# Designing a minibinder against a dinitrogenase iron-molybdenum cofactor protein

The target is a dinitrogenase iron-molybdenum cofactor protein from Mycoplasmatota.

Target sequence: MLVVAIAVKDNLIAQHFGHCDYFKVYEVENNQIKNDYQIKNPPHQKGALPNFLYQNNINVVITGNLGEMAVNNLVNLGIEAIRGVEGQPEEIIKKYLNNTLESSNVICEEHQNHNH

Starting binder sequence: QKKKKGKGSKKLKKKLRKKLKKLKKKAKKVLKKLIKAYKKLGMKATAAQYKSKLDFVKRAKNNLSIENMINAMAQIRRILKRASQALAEARAQ

Predicted structure:
């Protein structure tokens, strides 16, 4: 089973991972949504979100903006981070499952690898 | 509370690191081939989504706690299974 969390603010993907209203969580098996629910973003917990997601058995998090340190913290917990995404959670999860989700990571990654 | 279960076994940790290294190498190889295949097919969004998965595999540290290595390996196995299936499908086109 794969557990996918989307950071949500004002019914759209949150542009600030730590300032979302809640995470929309989808439980996926055989590439199909089996269950979905919400978990509220815990207030006033500076830097604690990666561990919070880990404790909630999240395997993948999708958000708009995410810094390099947060990506590394998530990866070190076994959580895949997908960033540079826009839109509504219901559309985003469908695109993710269909392998058509657009993310800004791809364009920057190829150029960054050659700039060093 | 003392939470030492699974953290004190040097032998288990060394075994898991070896498995993680092999798994990462295999996953990177398959993902790189798959991304190239999707780019040739003009499927940019699909290639981008697998590029994100390649980034996860590259960033995964080999020296993690036993618990975190188990989680990383489970995620990389999911990625590898799906990427291998997709690569076979992409080559059939």
């Amino acid at each position: 089973m794969l557990v996918v969390a989307i950071a949500v603010k004002d019914n759209l993907i949150a542009q600030h991972f730590g300032h979302c209203d809640y995470f929309k969580v989808y439980e996926v098996e055989n590439n199909q949504i089996k269950n979905d629910y919400q978990i509220k973003n815990p207030p006033h917990q500076k830097g604690a979100l990666p561990n919070f997601l880990y404790q909630n058995n999240i395997n993948v998090v999708i958000t708009g903006n995410l810094g390099e340190m947060a990506v590394n913290n998530l990866v070190n917990l076994g959580i895949e981070a997908i960033r540079g995404v826009e839109g509504q959670p219901e559309e985003i999860i469908k695109k993710y499952l269909n392998n058509t989700l657009e993310s800004s990571n791809v364009i920057c990654e190829e150029h960054q690898n050659h700039n060093h | 509370q003392k939470k030492k279960k699974g953290k004190g076994s040097k032998k288990l940790k060394k075994k898991l690191r070896k498995k993680l290294k092999k798994l990462k190498k295999k996953a990177k190889k398959v993902l790189k081939k798959l991304i190239k295949a999707y780019k040739k097919l003009g499927m940019k969004a699909t290639a981008a989504q697998y590029k994100s998965k390649l980034d996860f595999v590259k960033r995964a540290k080999n020296n993690l706690s036993i618990e975190n290595m188990i989680n990383a390996m489970a995620q990389i196995r999911r990625i590898l299974k799906r990427a291998s299936q997709a690569l076979a499908e992409a080559r059939a086109q």

All structures and changes in binding described here come from computation, not experiment.

Round 1. With the starting binder as the baseline, what does asparagine in place of Ala45, in helix 2, do? Result: The mutation is predicted to be tolerated, with little change. Alanine rests against the target's loop residue Thr100, and asparagine also reaches Glu102. The added contact brings no clear benefit, so the baseline stands.

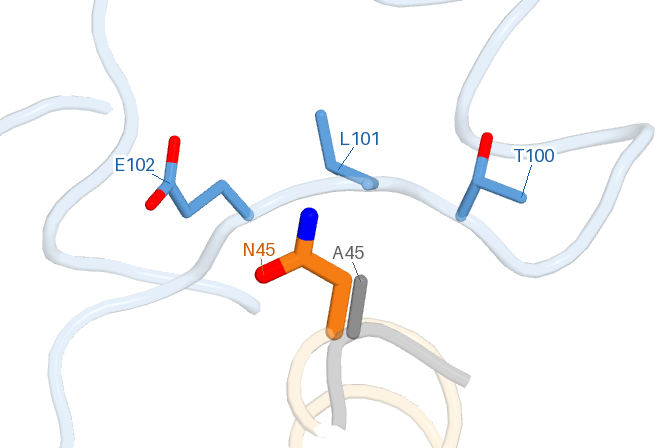
Asparagine in place of Ala45 near target Thr100, Leu101 and Glu102, with the old side chain gray, the new one orange and target residues blue. Throughout, dashed lines are the polar contacts of just the one model drawn; the text follows the consensus of the predictions, so the two can differ.

Round 2. How does valine in place of Ala60, in a binder loop, fare? Result: Predicted affinity decreases sharply. Alanine only grazes the target's Val75, and the variant cannot be placed reliably on the target. So faint a contact does not explain the loss in this baseline, which is retained.

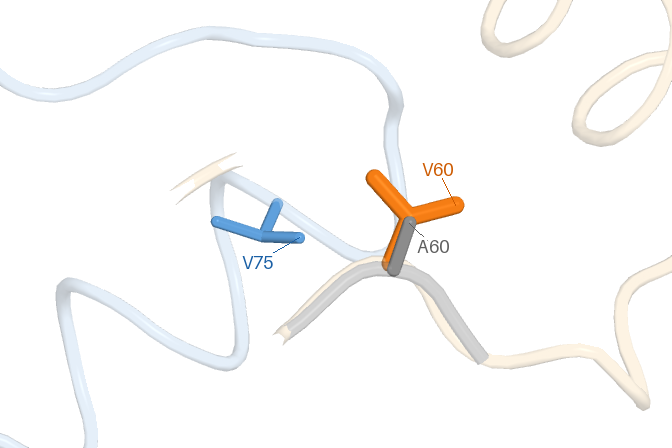
Valine in place of Ala60 beside target Val75, overlaid on the baseline pose.

Round 3. What follows from glutamate in place of Lys53, in helix 2? Result: This is predicted to be very damaging. Lysine forms a salt bridge with the target's Glu80 and a hydrogen bond with its Tyr96. The variant yields no dependable complex, probably because reversing the charge turns attraction to Glu80 into repulsion. Lys53 stays.

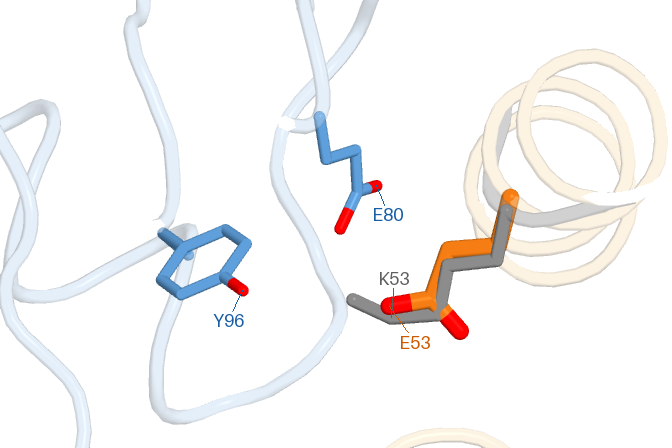
Glutamate in place of Lys53 with target Glu80 and Tyr96, overlaid on the baseline pose.

Round 4. What is the effect of tryptophan in place of Gln49, in helix 2? Result: It is predicted to weaken binding. Glutamine hydrogen-bonds to the target backbone at Tyr96, Thr100 and Leu101. Tryptophan gives up those bonds, keeps one to Asn99 and lies against Ile82, Tyr96 and Leu101, while the binder's Lys53 gains packing with Glu80. The bulky ring may fit this loop poorly despite its contacts, and it is dropped.

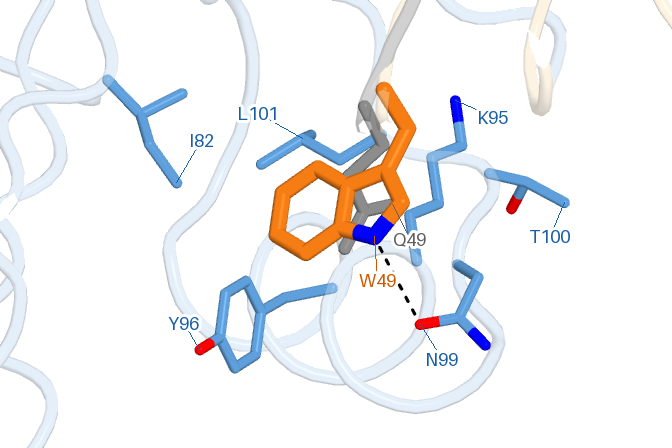
Tryptophan in place of Gln49 among target Ile82, Tyr96, Asn99, Thr100 and Leu101.

Round 5. And leucine in place of Asp55, also in helix 2? Result: The calculation strongly disfavors it. Aspartate makes only glancing contact with the target's Glu109, yet with leucine no trustworthy binding mode emerges. The contacts offer no explanation, and Asp55 is kept.

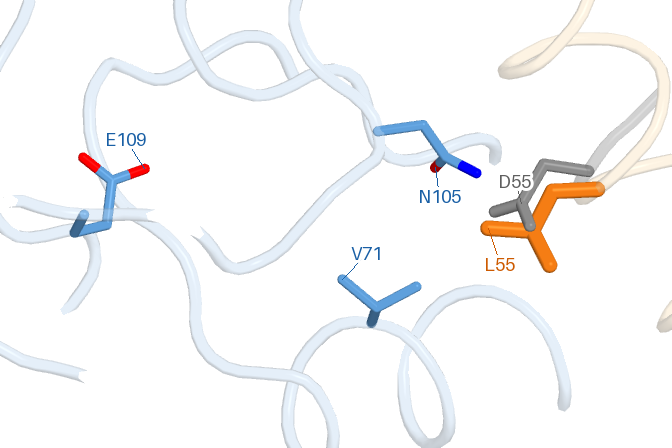
Leucine in place of Asp55 near target Val71, Asn105 and Glu109.

Round 6. What happens with glutamine in place of Phe56, in helix 2? Result: Binding is predicted to weaken greatly. The phenyl ring covers the target's Val75, Gly78, Ile79 and Glu80, where a helix runs through a loop into a strand. The variant has no well-defined position on the target, which suggests that a flexible polar amide cannot replace this broad nonpolar face. Phe56 remains.

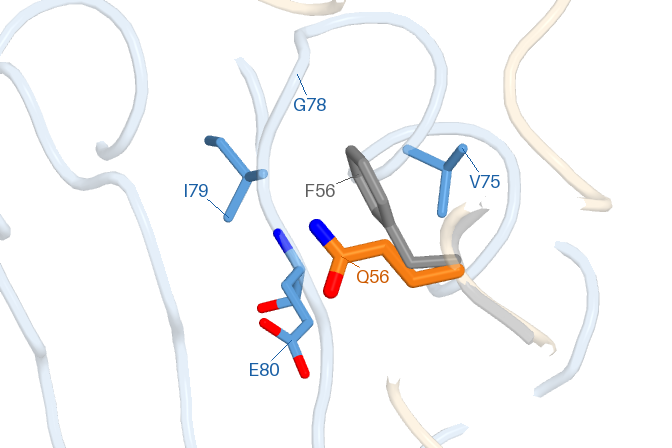
Glutamine in place of Phe56 with target Val75, Gly78, Ile79 and Glu80, overlaid on the baseline pose.

Round 7. How does aspartate in place of Asn68, in helix 3, compare? Result: Predicted affinity decreases. Asparagine hydrogen-bonds to the backbone of the target's Asn76. Aspartate holds no lasting contact, and the binder docks differently. A negative group that cannot donate a hydrogen bond is probably a poor neighbor for backbone carbonyls. The baseline is unchanged.

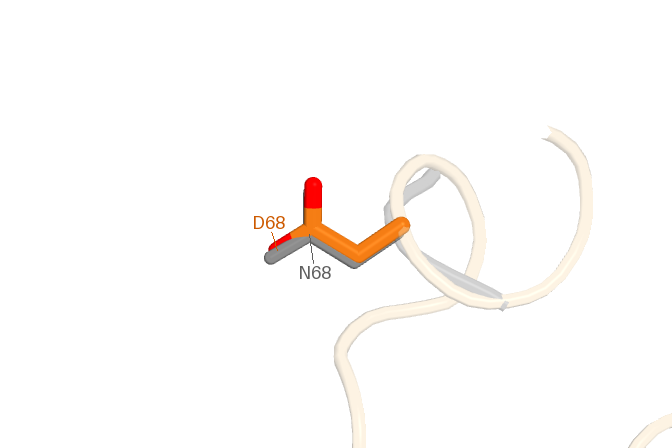
Aspartate in place of Asn68, with the old binder overlaid on the new pose and no target residue near enough to draw.

Round 8. What comes of combining glutamate in place of Tyr50 and threonine in place of Asp55, in helix 2, with glutamine in place of Glu67, in helix 3? Result: The set is predicted to be severely damaging. In the baseline, Tyr50 leans on the target's Asn99, Asp55 brushes Glu109, and Glu67 lies against Tyr54 and hydrogen-bonds to it. The variant gives no reliable complex, so the blame cannot be apportioned. None of these mutations is kept.

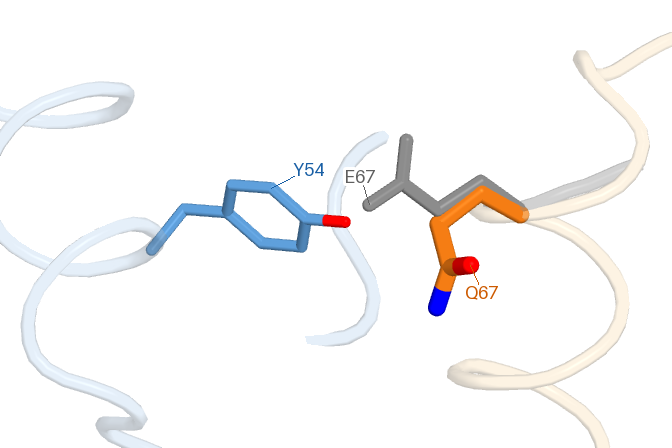
Glutamine in place of Glu67 beside target Tyr54, overlaid on the baseline pose.

Round 9. What about glutamine in place of Thr46, serine in place of Gln49 and arginine in place of Lys51, all in helix 2? Result: Together they are predicted to strengthen binding. Position 46 trades a hydrogen bond to the target's Asn99 backbone for contact with Thr100. Ser49 sits against Asn99 without glutamine's hydrogen bonds, and Arg51 loses lysine's contacts with Val106 and Glu109. These losses do not explain the gain, though they suggest that Gln49's bonds are dispensable here. No single mutation can be credited, and all three enter the baseline.

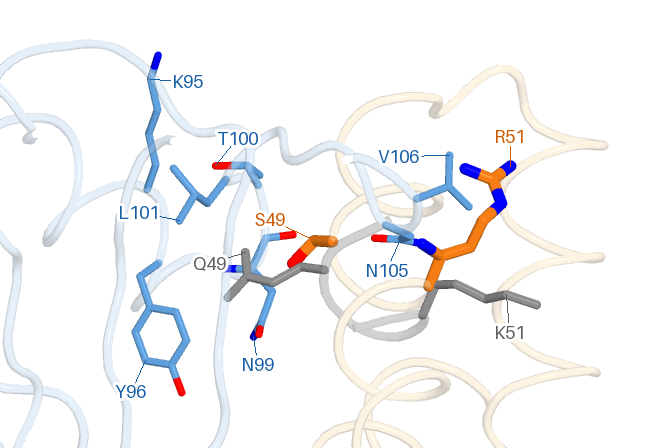
Serine in place of Gln49 and arginine in place of Lys51, near target Tyr96, Asn99, Thr100, Leu101 and Val106.

Round 10. What does tyrosine in place of Lys61, in a binder loop, do? Result: The calculation disfavors it. Lysine lies along the target's Asn76, which tyrosine scarcely reaches. A rigid ring may follow this helix surface less well than a flexible chain. Lys61 is retained.

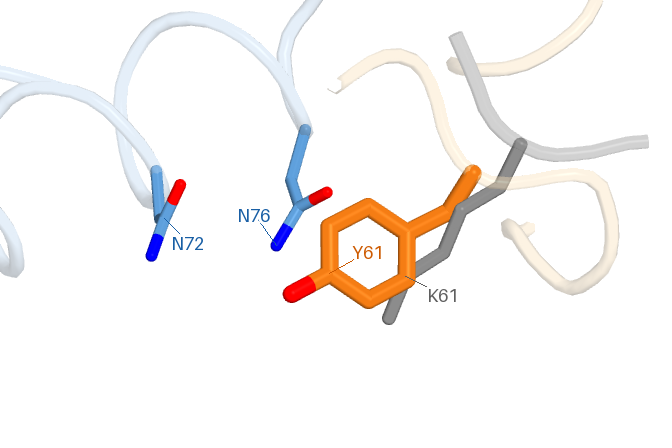
Tyrosine in place of Lys61 near target Asn72 and Asn76.

Round 11. How do methionine in place of Arg51, isoleucine in place of Arg59 and leucine in place of Lys61 fare together? Result: Predicted affinity drops steeply. Neither residue at 51 engages the target consistently, and leucine preserves the contact with Asn76. The visible change is at 59, in helix 2. Arginine forms a salt bridge with the target's Glu68, hydrogen-bonds to Asn72 and rests on Val71 and Val75, whereas isoleucine keeps only Val75. That loss is the likeliest cause, even though it removes a positive charge near the target's Arg83, but it is not tested alone. The set is discarded.

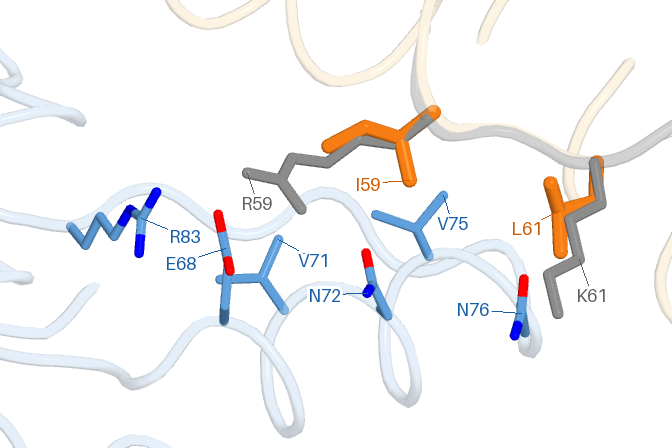
Isoleucine in place of Arg59 and leucine in place of Lys61, with target Glu68, Val71, Asn72, Val75, Asn76 and Arg83.

Round 12. What is the effect of isoleucine in place of Ala48, in helix 2? Result: It is predicted to be advantageous. Alanine has no persistent partner, while isoleucine reaches the target's Glu102, and the binder's Ser49 now meets Thr100. The larger nonpolar side chain probably fills space against this loop, where even glutamate offers a hydrocarbon stem. Ile48 joins the baseline.

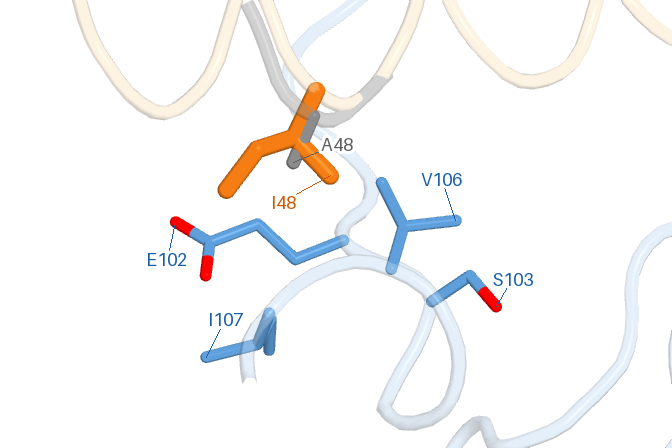
Isoleucine in place of Ala48 near target Glu102, Ser103, Val106 and Ile107.

Round 13. What follows from valine in place of Arg78, in helix 3? Result: A large decrease in affinity is predicted. Arginine extends to Leu2 in a target strand, and valine loses that contact. It is probably too short, and its branched shape may also suit a helix less well. Arg78 stays.

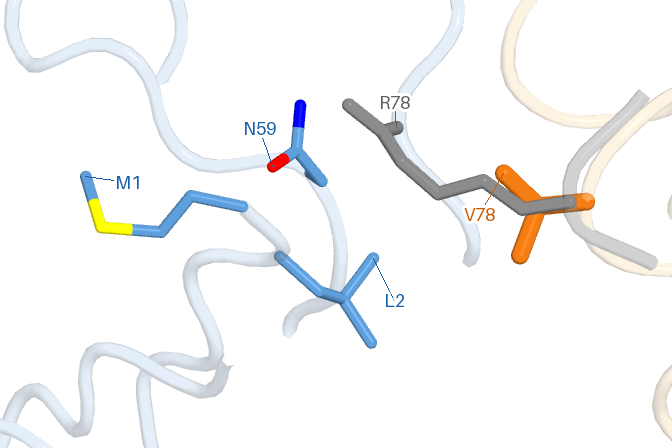
Valine in place of Arg78 near target Met1, Leu2 and Asn59.

Round 14. How does leucine in place of Phe56 fare? Result: The mutation is predicted to be highly damaging. Leucine still touches the target's Glu80 but loses Val75, Gly78 and Ile79. Being hydrophobic is apparently not enough without the ring's breadth. Phenylalanine is kept.

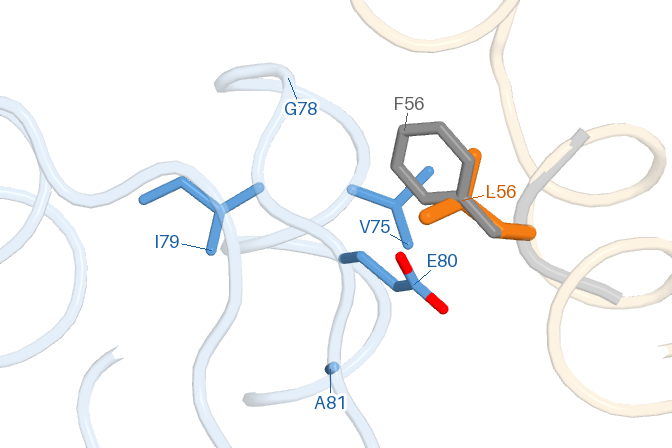
Leucine in place of Phe56 with target Val75, Gly78, Ile79, Glu80 and Ala81.

Round 15. And isoleucine in place of Phe56? Result: This is predicted to weaken binding drastically. The ring's patch from target Val75 to Glu80 is again at stake, and no credible complex is found. Together with glutamine and leucine, this points to a need for a large, flat side chain. The baseline holds.

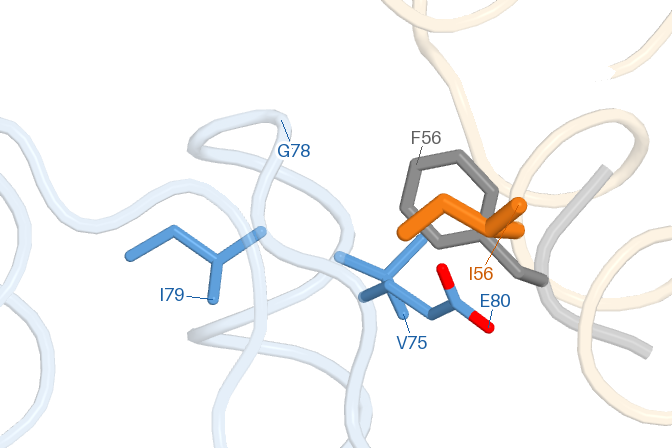
Isoleucine in place of Phe56 near target Val75, Gly78, Ile79 and Glu80.

Round 16. What happens with glutamine in place of Asn68? Result: Predicted affinity is essentially unchanged. In this baseline asparagine sits against the target's Leu77, as does glutamine, and the binder's Lys53 picks up a hydrogen bond to Tyr96. Compared with aspartate in round 7, this suggests that a neutral amide matters more than exact length. Asn68 remains.

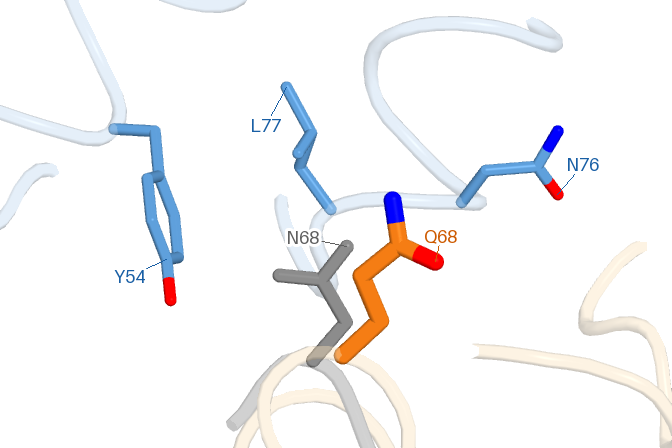
Glutamine in place of Asn68 near target Tyr54, Asn76 and Leu77.

Round 17. What comes of serine in place of Ala45, valine in place of Gln46 and alanine in place of Ile48? Result: The combination is heavily disfavored by the calculation. Ser45 hydrogen-bonds to the target's Thr100 backbone, but alanine's packing with Thr100 and Glu102 is gone. Val46 only skims Asn99 and Thr100, Ala48 hardly reaches Glu102, and the binder's Ser49 loses Thr100. Looser packing along this loop probably outweighs the new bond. Undoing round 12 may contribute, although the other mutations may too. The set is dropped.

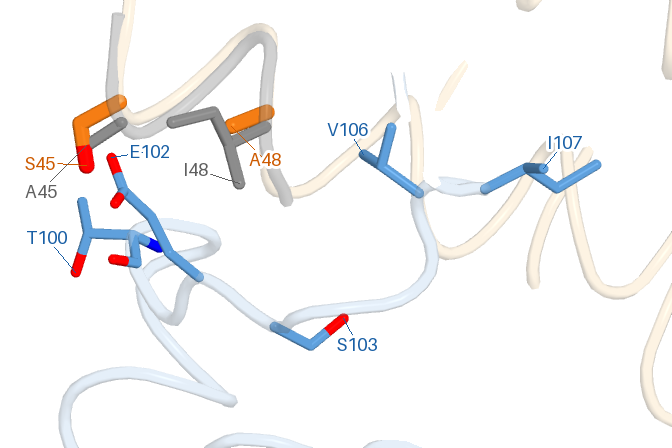
Serine in place of Ala45 and alanine in place of Ile48, near target Thr100, Glu102, Val106 and Ile107.

Round 18. What does valine in place of Ala60 do in the present baseline? Result: Predicted affinity increases. Valine settles against the target's Val75, which alanine only grazes, making a natural hydrophobic pair. The same mutation is strongly disfavored in round 2, before the changes at binder positions 46, 48, 49 and 51. Those may steady the complex enough for valine to help, though the contacts do not establish this. Val60 is carried forward.

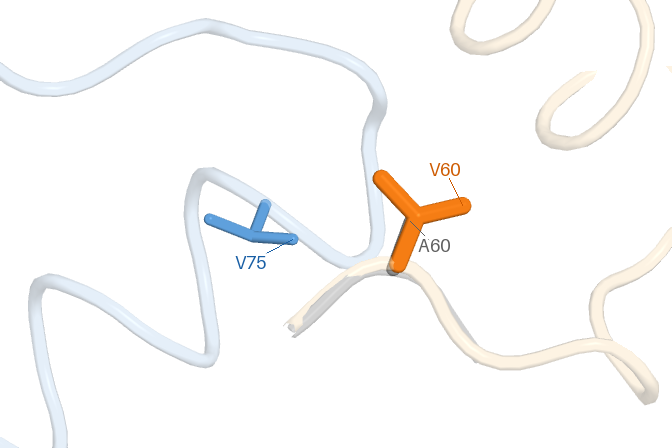
Valine in place of Ala60 beside target Val75.

Round 19. How do serine in place of Ile48 and methionine in place of Ser52, in helix 2, fare with proline in place of Ser65, in a loop? Result: They are predicted to weaken binding. Ile48 contacts the target's Glu102 and Ile107, while serine only brushes that region. Ser52 lightly touches Ala81 and Ile82, whereas methionine nestles among Ile82, Leu101, Glu102, Ser103 and Val106. Position 65 stays clear of the target either way, but the binder's Lys61 and Glu67 lose their packing with Asn76 and Tyr54. Proline may reshape the loop, yet the causes cannot be separated. The baseline stands.

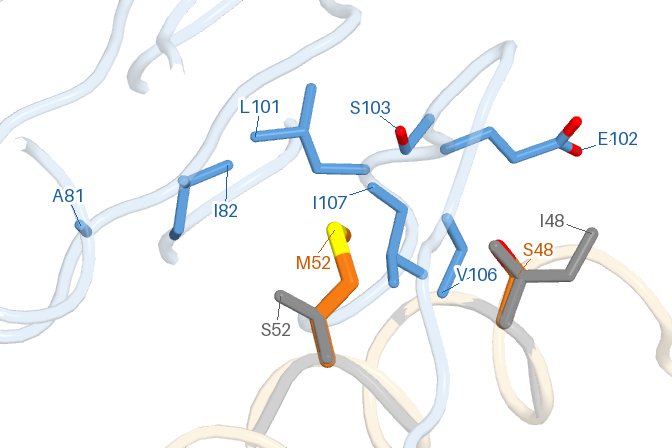
Methionine in place of Ser52 and serine in place of Ile48, among target Ile82, Leu101, Glu102, Ser103, Val106 and Ile107.

The best design is the baseline from round 18, which differs from the start in carrying Gln46, Ile48, Ser49, Arg51 and Val60. It is predicted to bind far more strongly, and its interface is modelled with confidence.

Final binder sequence: QKKKKGKGSKKLKKKLRKKLKKLKKKAKKVLKKLIKAYKKLGMKAQAISYRSKLDFVKRVKNNLSIENMINAMAQIRRILKRASQALAEARAQ

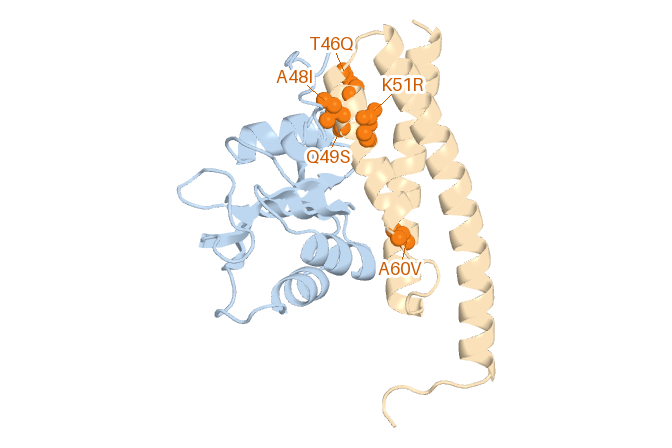
The whole final complex, with the target pale blue, the binder pale orange and side chains that differ from the start as orange spheres.

For this target, the predictions favor a broad aromatic ring at binder position 56, covering target Val75 and Gly78 to Glu80, and a lysine at 53 facing Glu80 and Tyr96. They favor a long arginine at 78 to reach Leu2 and, on less direct evidence, another at 59 to meet Glu68 and Asn72. Branched nonpolar side chains suit position 48, against Glu102 and Ile107, and position 60, against Val75, although the latter helps only in the later baseline. Position 68 takes a neutral amide, while lysine at 61 and aspartate at 55 are best left alone. Gln46, Ser49 and Arg51 are favored as a group. In the final model, the binder's Glu67, Gln75 and Arg82 also hydrogen-bond to target Tyr54, Glu80 and Asn31 respectively, though none is varied alone.

The predictions argue against negative charge at binder positions 53 and 68, smaller side chains at 56 and 78, tryptophan at 49 and tyrosine at 61. They also caution that added contacts need not help, and that a mutation's effect can depend on the rest of the binder.